# Side-chain swaps in a minibinder against Leptospira thiol peroxidase

The target is thiol peroxidase from Leptospira interrogans serogroup Icterohaemorrhagiae serovar Lai.

Target sequence: MTKVTLKGNPVQLEGKIPSPGDKAPDFKAIKQDLSEFSLKDYAGKVKILVAVPSLDTSVCALETKAFNEKAAGISGVTTLVISGDLPFAMGRFCSTEGINSPNLVTGSQYRDFSFSKAYGTHIADGPLKGLSARAVFVLDKSDTVRYVEIVPEITTEPNYTAAIAAANAAL

Starting binder sequence: GRRYRLVVTARDVDRLLAAAERLEEIYHRAGPIYRLVPGSFEERPGEYRMVLEVELPSEAEAAILARIRRIAEVERIS

A model of the two together, with the target as the first chain:
Amino acid sequence: MTKVTLKGNPVQLEGKIPSPGDKAPDFKAIKQDLSEFSLKDYAGKVKILVAVPSLDTSVCALETKAFNEKAAGISGVTTLVISGDLPFAMGRFCSTEGINSPNLVTGSQYRDFSFSKAYGTHIADGPLKGLSARAVFVLDKSDTVRYVEIVPEITTEPNYTAAIAAANAAL
Amino acid sequence: GRRYRLVVTARDVDRLLAAAERLEEIYHRAGPIYRLVPGSFEERPGEYRMVLEVELPSEAEAAILARIRRIAEVERIS
Repeated sequence: MTKVTLKGNPVQLEGKIPSPGDKAPDFKAIKQDLSEFSLKDYAGKVKILVAVPSLDTSVCALETKAFNEKAAGISGVTTLVISGDLPFAMGRFCSTEGINSPNLVTGSQYRDFSFSKAYGTHIADGPLKGLSARAVFVLDKSDTVRYVEIVPEITTEPNYTAAIAAANAAL
Repeated sequence: GRRYRLVVTARDVDRLLAAAERLEEIYHRAGPIYRLVPGSFEERPGEYRMVLEVELPSEAEAAILARIRRIAEVERIS
């Protein structure tokens, strides 16, 4: 059972976190243009799944910009940023922050919890109940999990170097 | 600032999302943070619903609420 904190206070997560070597669970999410996607739409790509509680926080903004900068130039890698934000809010965030890389896609979970429950990042209690904890997963071209980071303090950034190294290794 | 729950309803998903987009634009220009209440999206025949939670600044609160109330039902929660 994974324990994380929010500003030092314990937060319980719901669901099973996949391990390296597992087949990645599928999920559905809504793009900024309101179309739906799932993992099959990115078959043959290495995927960096970036789970955040909400893009409207400073840490999520820094994280999304960092992955955009570090991953956008890597051929064959797609970054999927998943949160509970409405597609319009995600679109406004990207526009405001100058994030327009074709290799970074935002995925809204406004309709359901399919991602967070399938990936074990679903927050079960406290003020962020129903949102996703901060986590990074790297999936290879066949959707096998190659990297998992559940950030132990929700307000801190993930390990970008390790995630990018895993993505490169999976090419 | 004070926190409010905004209940948005519409006859179909397109109208619901249009209402939510309008609320987001009103709120964003006012500056404070809002979020969808997780799990509040509901789909029933002829009725789509979601709940947003917002924190409004002390200044201009009444003017912002007046605009929001034309789109959604408003409940103060703090």

All structures and binding outcomes described here are computed predictions, not measurements.

## 1. Positions 25 and 41

For the candidate with E to Y at position 25 and F to L at position 41, predicted affinity falls sharply relative to the starting design, which remains the running best. Beforehand, binder F41 on strand 3 rests against target Y110 and R111, while E25 on helix 1 only grazes target R92. Afterwards, the binder cannot be placed reliably, and either swap could be responsible.

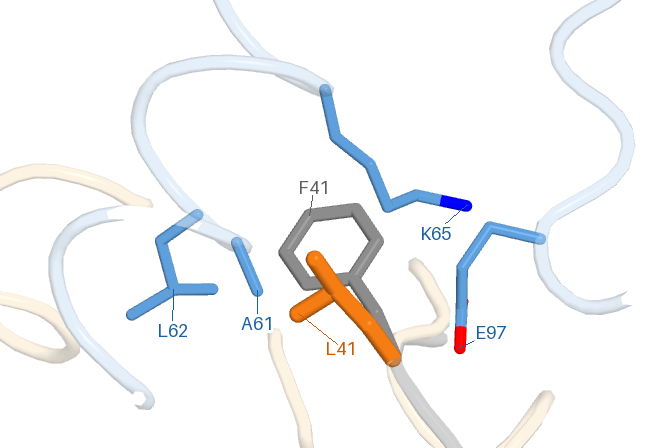
F to L at position 41, with the old binder overlaid on the new pose, the old side chain gray, the new one orange and target A61, L62, K65 and E97 blue. These views use one predicted model apiece and draw its polar contacts as dashes; the text goes by what most predictions agree on, which may be fewer bonds.

## 2. Position 24

Predicted binding after E to H at position 24 deteriorates greatly. Binder E24, on helix 1, lies against target R92 and forms a salt bridge with it. Histidine is mostly neutral, so losing that charge pair may explain why no dependable binding arrangement emerges in this background.

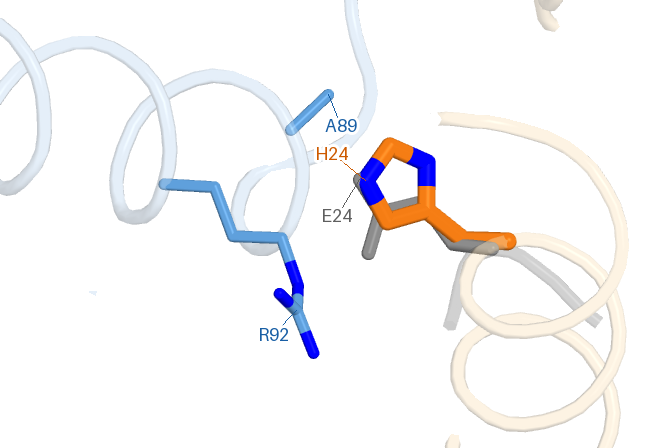
E to H at position 24, beside target A89 and R92.

## 3. Positions 21, 24 and 28

Here E to D at position 21, E to D at position 24 and H to L at position 28 are examined. Modelled binding is severely diminished. In the running best, binder E21 meets target F88, while binder E24 and H28 meet target R92. Shortening both acids and removing a polar ring leaves the binder's placement uncertain, with no single swap identifiable as the cause.

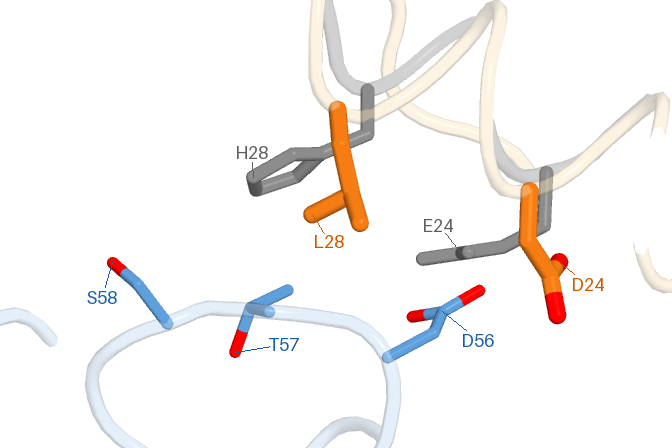
E to D at position 24 and H to L at position 28, with the old binder overlaid on the new pose near target D56, T57 and S58.

## 4. Positions 21, 25 and 28

With E to L at position 21, E to D at position 25 and H to D at position 28, the predicted bond with the target is far weaker than in the running best. The original residues touch target F88 and R92, whereas the candidate yields no trustworthy complex. This face of helix 1 appears sensitive, and the starting design is retained.

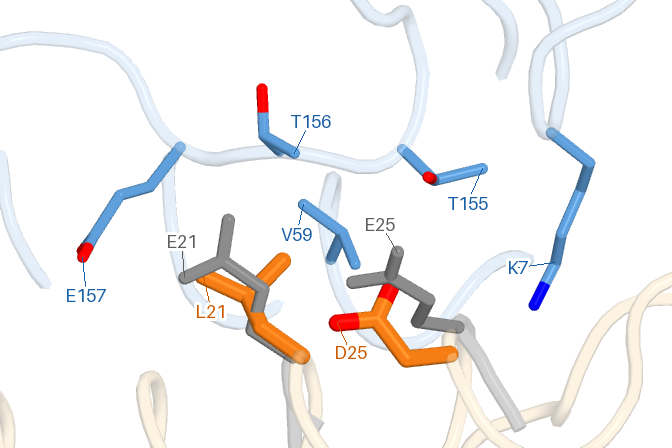
E to L at position 21 and E to D at position 25, with the old binder overlaid on the new pose near target K7, V59 and T156.

## 5. Positions 13, 21 and 50

For the candidate with V to E at position 13, E to D at position 21 and M to L at position 50, predicted affinity rises slightly. All three swaps enter the running best.

On helix 1, V13 scarcely reaches target Y110 and R111, but E13 hydrogen-bonds to the tyrosine and forms a salt bridge with the arginine. Binder D21 keeps the contact with target F88 and adds a salt bridge to target R92. On strand 4, M50 lies against target L86 and Y110, whereas L50 only brushes the former. The polar gains may outweigh the lost packing, although this candidate does not separate them.

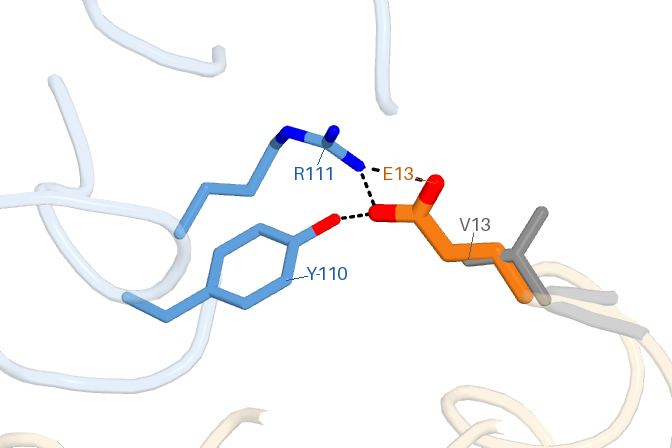
V to E at position 13, with target Y110 and R111.

## 6. Position 23

Computed binding after L to V at position 23 improves slightly, and the swap is carried forward. Neither side chain at this helix 1 position makes lasting contact with the target, so the contacts do not explain the gain.

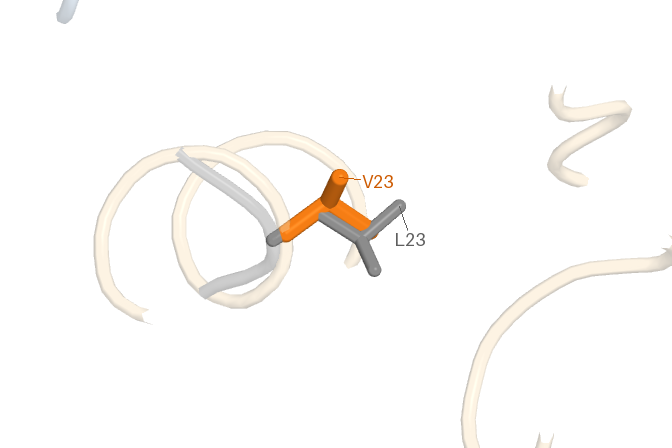
L to V at position 23, with no target residue near enough to draw.

## 7. Position 21

Here D to E at position 21 is examined. Predicted binding is slightly enhanced, and glutamate returns to the running best. Both acids lie against target F88, but only aspartate forms the salt bridge with target R92. The contacts leave the gain unexplained and suggest that this bridge is dispensable.

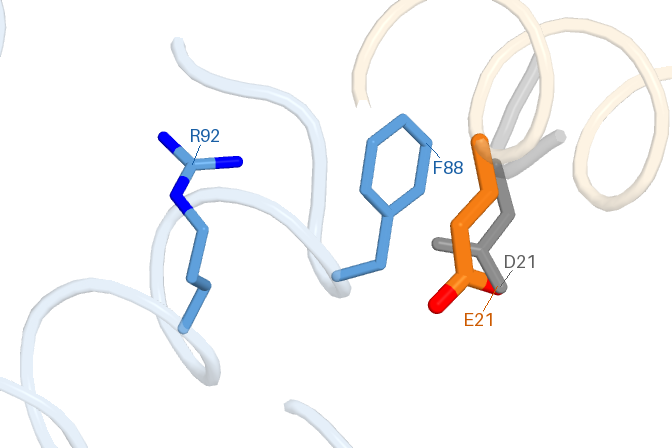
D to E at position 21, with target F88 and R92.

## 8. Positions 21, 24 and 32

With E to D at position 21, E to H at position 24 and P to G at position 32, the modelled bond with the target is stronger than in the running best. All three swaps are kept.

Binder H24 gives up the glutamate's salt bridge to target R92 for a hydrogen bond, and packs against target A89 as well as F88 and R92. Binder D21 now supplies the salt bridge, while loop position 32 has no stable target contact before or after. Elsewhere, binder L17 gains contact with target F88, binder Y34 with target L86, and binder H28 hydrogen-bonds to target T96. The same histidine is very costly in candidate 2, so its effect seems to depend on the surrounding sequence.

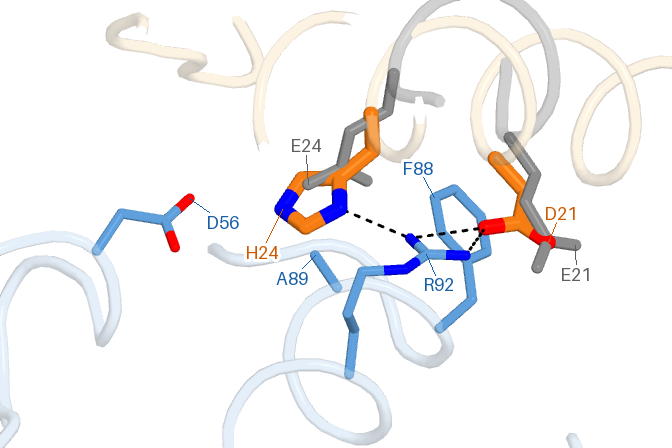
E to H at position 24 and E to D at position 21, with target D56, F88, A89 and R92.

## 9. Position 13

For the candidate with E to I at position 13, predicted affinity falls steeply. Isoleucine only grazes target Y110 and R111, losing the glutamate's hydrogen bond and salt bridge. The contacts just gained by binder L17, H28 and Y34 also disappear. A salt bridge from binder E43 to target R111 and a backbone hydrogen bond between binder D21 and target R92 do not compensate. This isolated swap suggests that the site favors a carboxylate over a branched hydrocarbon.

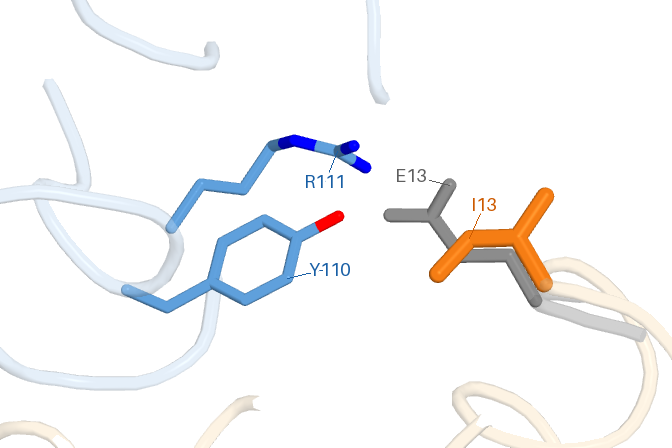
E to I at position 13, with target Y110 and R111.

## 10. Position 41

Expected binding after F to S at position 41 deteriorates greatly, and the binder has no reliable placement. Serine is small and polar, and probably cannot replace the broad surface that binder F41 presents to target Y110 and R111. Candidate 1, which also removes this ring, is consistent with that reading.

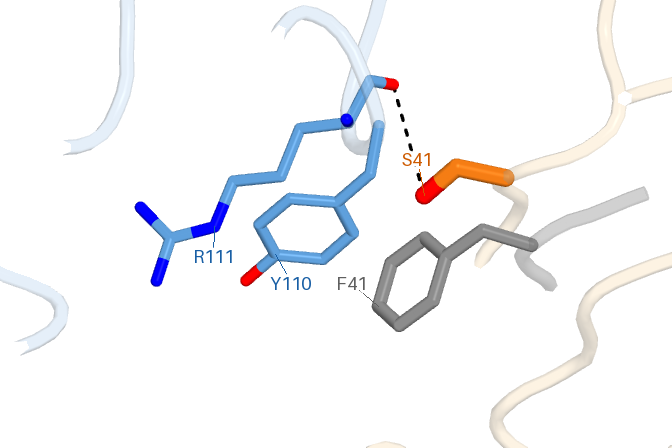
F to S at position 41, with target Y110 and R111.

## 11. Positions 4, 34 and 35

Here Y to Q at position 4, Y to A at position 34 and R to L at position 35 are examined. Predicted binding is essentially unaffected, and the running best stands.

Position 4, on strand 1, makes no persistent target contact. On strand 2, A34 loses the tyrosine's packing against target L86, while L35 meets target D56 in place of the arginine's faint contact with target P127 and L131. Binder H24 gains a hydrogen bond to target D56, but binder L17 leaves target F88 and binder H28 loses its bond to target T96. These gains and losses may cancel.

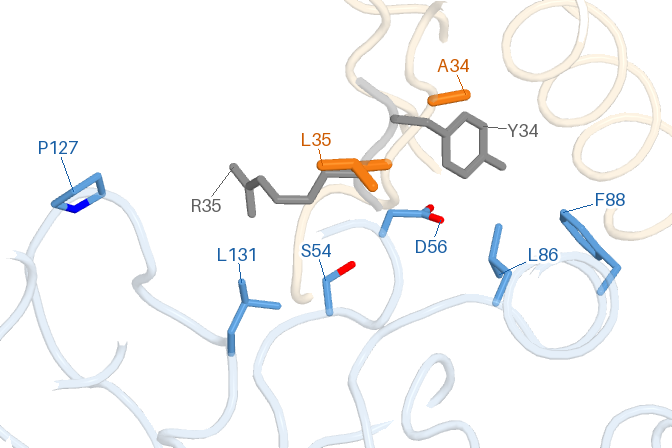
R to L at position 35 and Y to A at position 34, with target D56, L86, P127 and L131.

## 12. Position 21

With D to M at position 21, the predicted bond with the target is weaker than in the running best. Methionine still touches target F88 but cannot form a salt bridge with target R92. Binder H24 loses its contact with target A89 and its hydrogen bond to R92, which bonds to binder H28 instead. Binder L17 also parts from target F88. Nonpolar contact alone appears to be a poor substitute for an acid here.

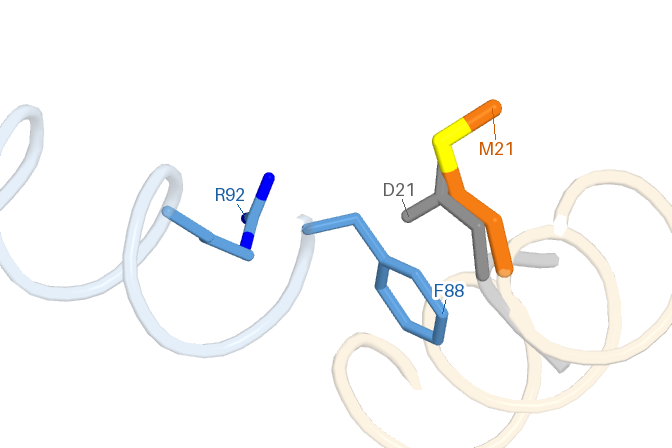
D to M at position 21, with target F88 and R92.

## 13. Position 21

For the candidate with D to E at position 21, computed affinity stays about level, and the running best keeps D21. Glutamate preserves the packing against target F88 but loses the same salt bridge and neighboring contacts as methionine. Binder H28 again bonds to target R92, while binder Y34 reaches target F88 and binder E43 pairs with target R111. Together with candidates 7 and 12, this suggests that negative charge near target R92 matters more than a particular salt bridge.

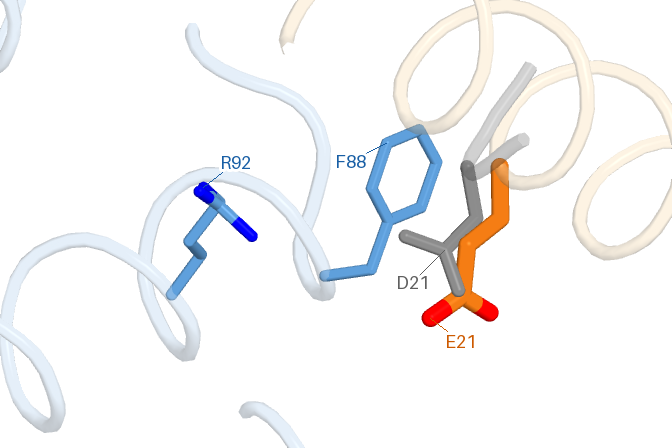
D to E at position 21, beside target F88 and R92.

## 14. Positions 20 and 25

Modelled binding after A to Y at position 20 and E to W at position 25 deteriorates severely. In the running best, these helix 1 residues lie against target F88 and R92, respectively. With two large rings in their place, no credible complex is obtained. Crowding is a plausible cause, though neither swap is tested alone.

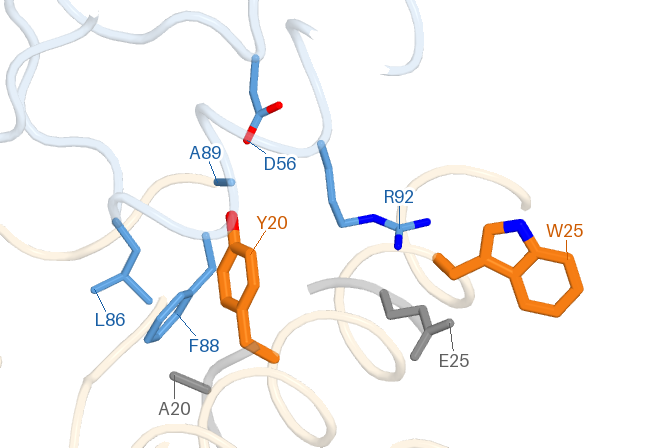
A to Y at position 20 and E to W at position 25, with target L86, F88, A89 and R92.

## 15. Positions 4 and 47

Here Y to Q at position 4 and E to R at position 47 are examined. Predicted binding is slightly enhanced, and both swaps join the running best. Neither position, on strands 1 and 4 respectively, engages the target consistently before or after, so the contacts offer no explanation.

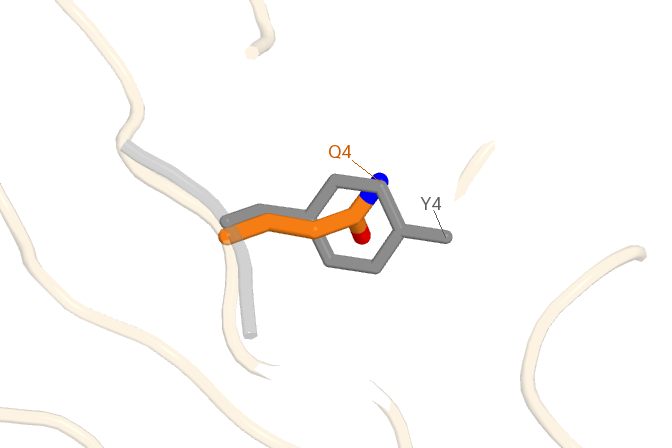
Y to Q at position 4, with no target residue near enough to draw.

## 16. Position 28

With H to F at position 28, the predicted bond with the target is slightly stronger than in the running best, and the swap is retained. Binder H28 rests against target R92 and hydrogen-bonds to target T96, whereas F28 packs against both. Contact between the ring and the nonpolar parts of these residues may more than repay the lost hydrogen bond.

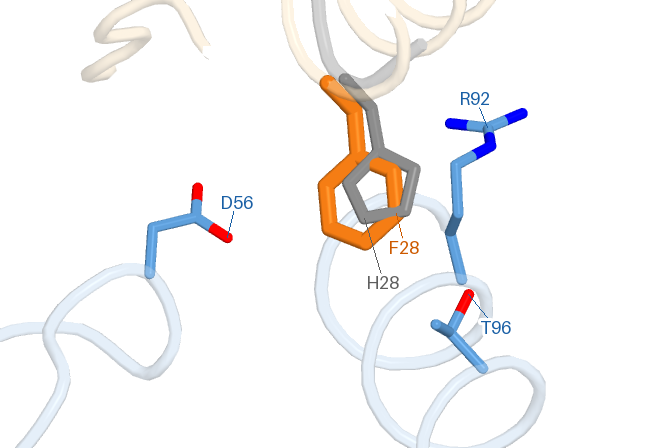
H to F at position 28, with target D56, R92 and T96.

## 17. Positions 24, 28 and 52

For the candidate with H to L at position 24, F to Y at position 28 and L to F at position 52, predicted affinity falls sharply. In the running best, binder H24 and F28 together cover target F88, A89, R92 and T96, and L52 on strand 4 skims target L86.

The candidate is modelled on a different surface. Binder L24 meets target A165 and A166, and binder F52 meets target A162. Binder Y28 hydrogen-bonds to target D140 and lies against target R146, A169 and A170. These contacts replace those at the original site, and the move cannot be assigned to one swap.

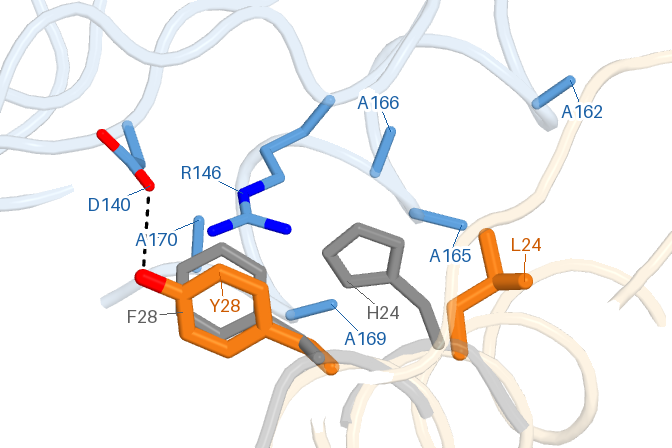
H to L at position 24 and F to Y at position 28, with the old binder overlaid on the new pose near target D140, R146, A165 and A166.

## 18. Positions 21, 34 and 38

Predicted binding after D to E at position 21, Y to P at position 34 and P to V at position 38 deteriorates greatly, leaving no well-defined complex. Beforehand, binder D21 engages target F88 and R92, binder Y34 touches target L86, and binder loop residue P38 nestles against target F113, G130 and L131. Since candidate 13 tolerates E21, the other swaps are likelier causes. Proline lacks an amide hydrogen and may disrupt strand 2 where alanine, in candidate 11, is tolerated. Valine may reshape the loop.

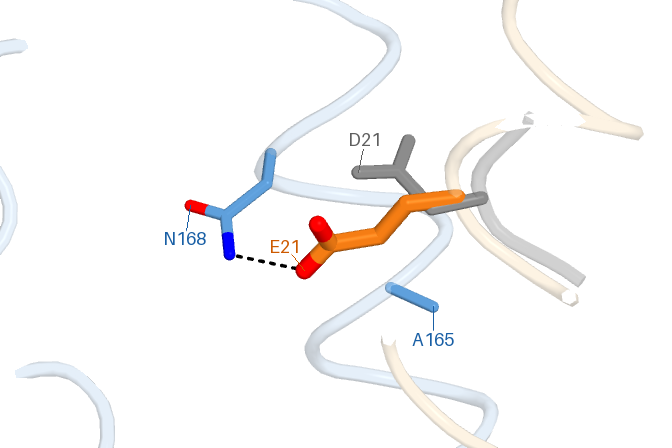
D to E at position 21, with the old binder overlaid on the new pose near target A165 and N168.

## Overall best design

Candidate 16 is the overall best, with a confidently modelled interface and far better predicted binding than the start. It differs from the starting binder by Q4, E13, D21, V23, H24, F28, G32, R47 and L50.

Final binder sequence: GRRQRLVVTARDEDRLLAAADRVHEIYFRAGGIYRLVPGSFEERPGRYRLVLEVELPSEAEAAILARIRRIAEVERIS

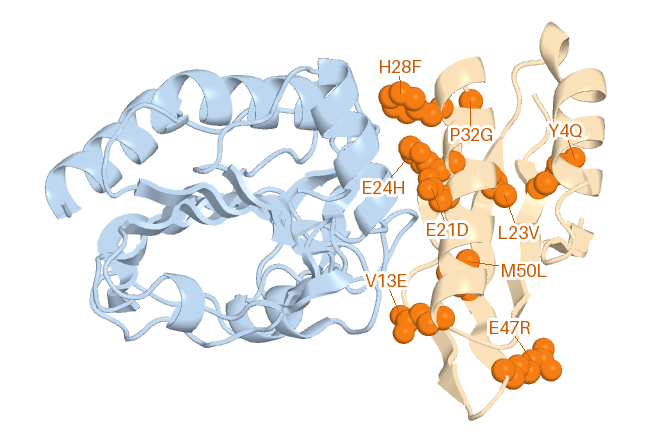
The final complex, with the target pale blue, the binder pale orange and the side chains that differ from the start as orange spheres.

## What the target wants from a binder

At target Y110 and R111, the predictions favor glutamate at binder position 13 for polar bonds and phenylalanine at position 41 for packing. Single swaps support both. Binder E43 adds a salt bridge to the same arginine.

Along the target helix bearing F88, A89, R92 and T96, they favor either acid at binder position 21 and, slightly, phenylalanine over histidine at position 28. Position 24 appears to need a polar partner for target R92, with glutamate suiting the starting sequence and histidine the later one. The remaining packing comes largely from binder L17, A20, Y34, L36 and L50 across target L34, L86, F88 and Y110, and from binder P38 against target F113, G130 and L131.

The predictions disfavor replacing the acids at binder positions 13 and 21 with nonpolar residues, or shrinking F41 to serine. On the weaker evidence of combined swaps, they also argue against large rings at positions 20 and 25, proline at position 34 and removal of P38.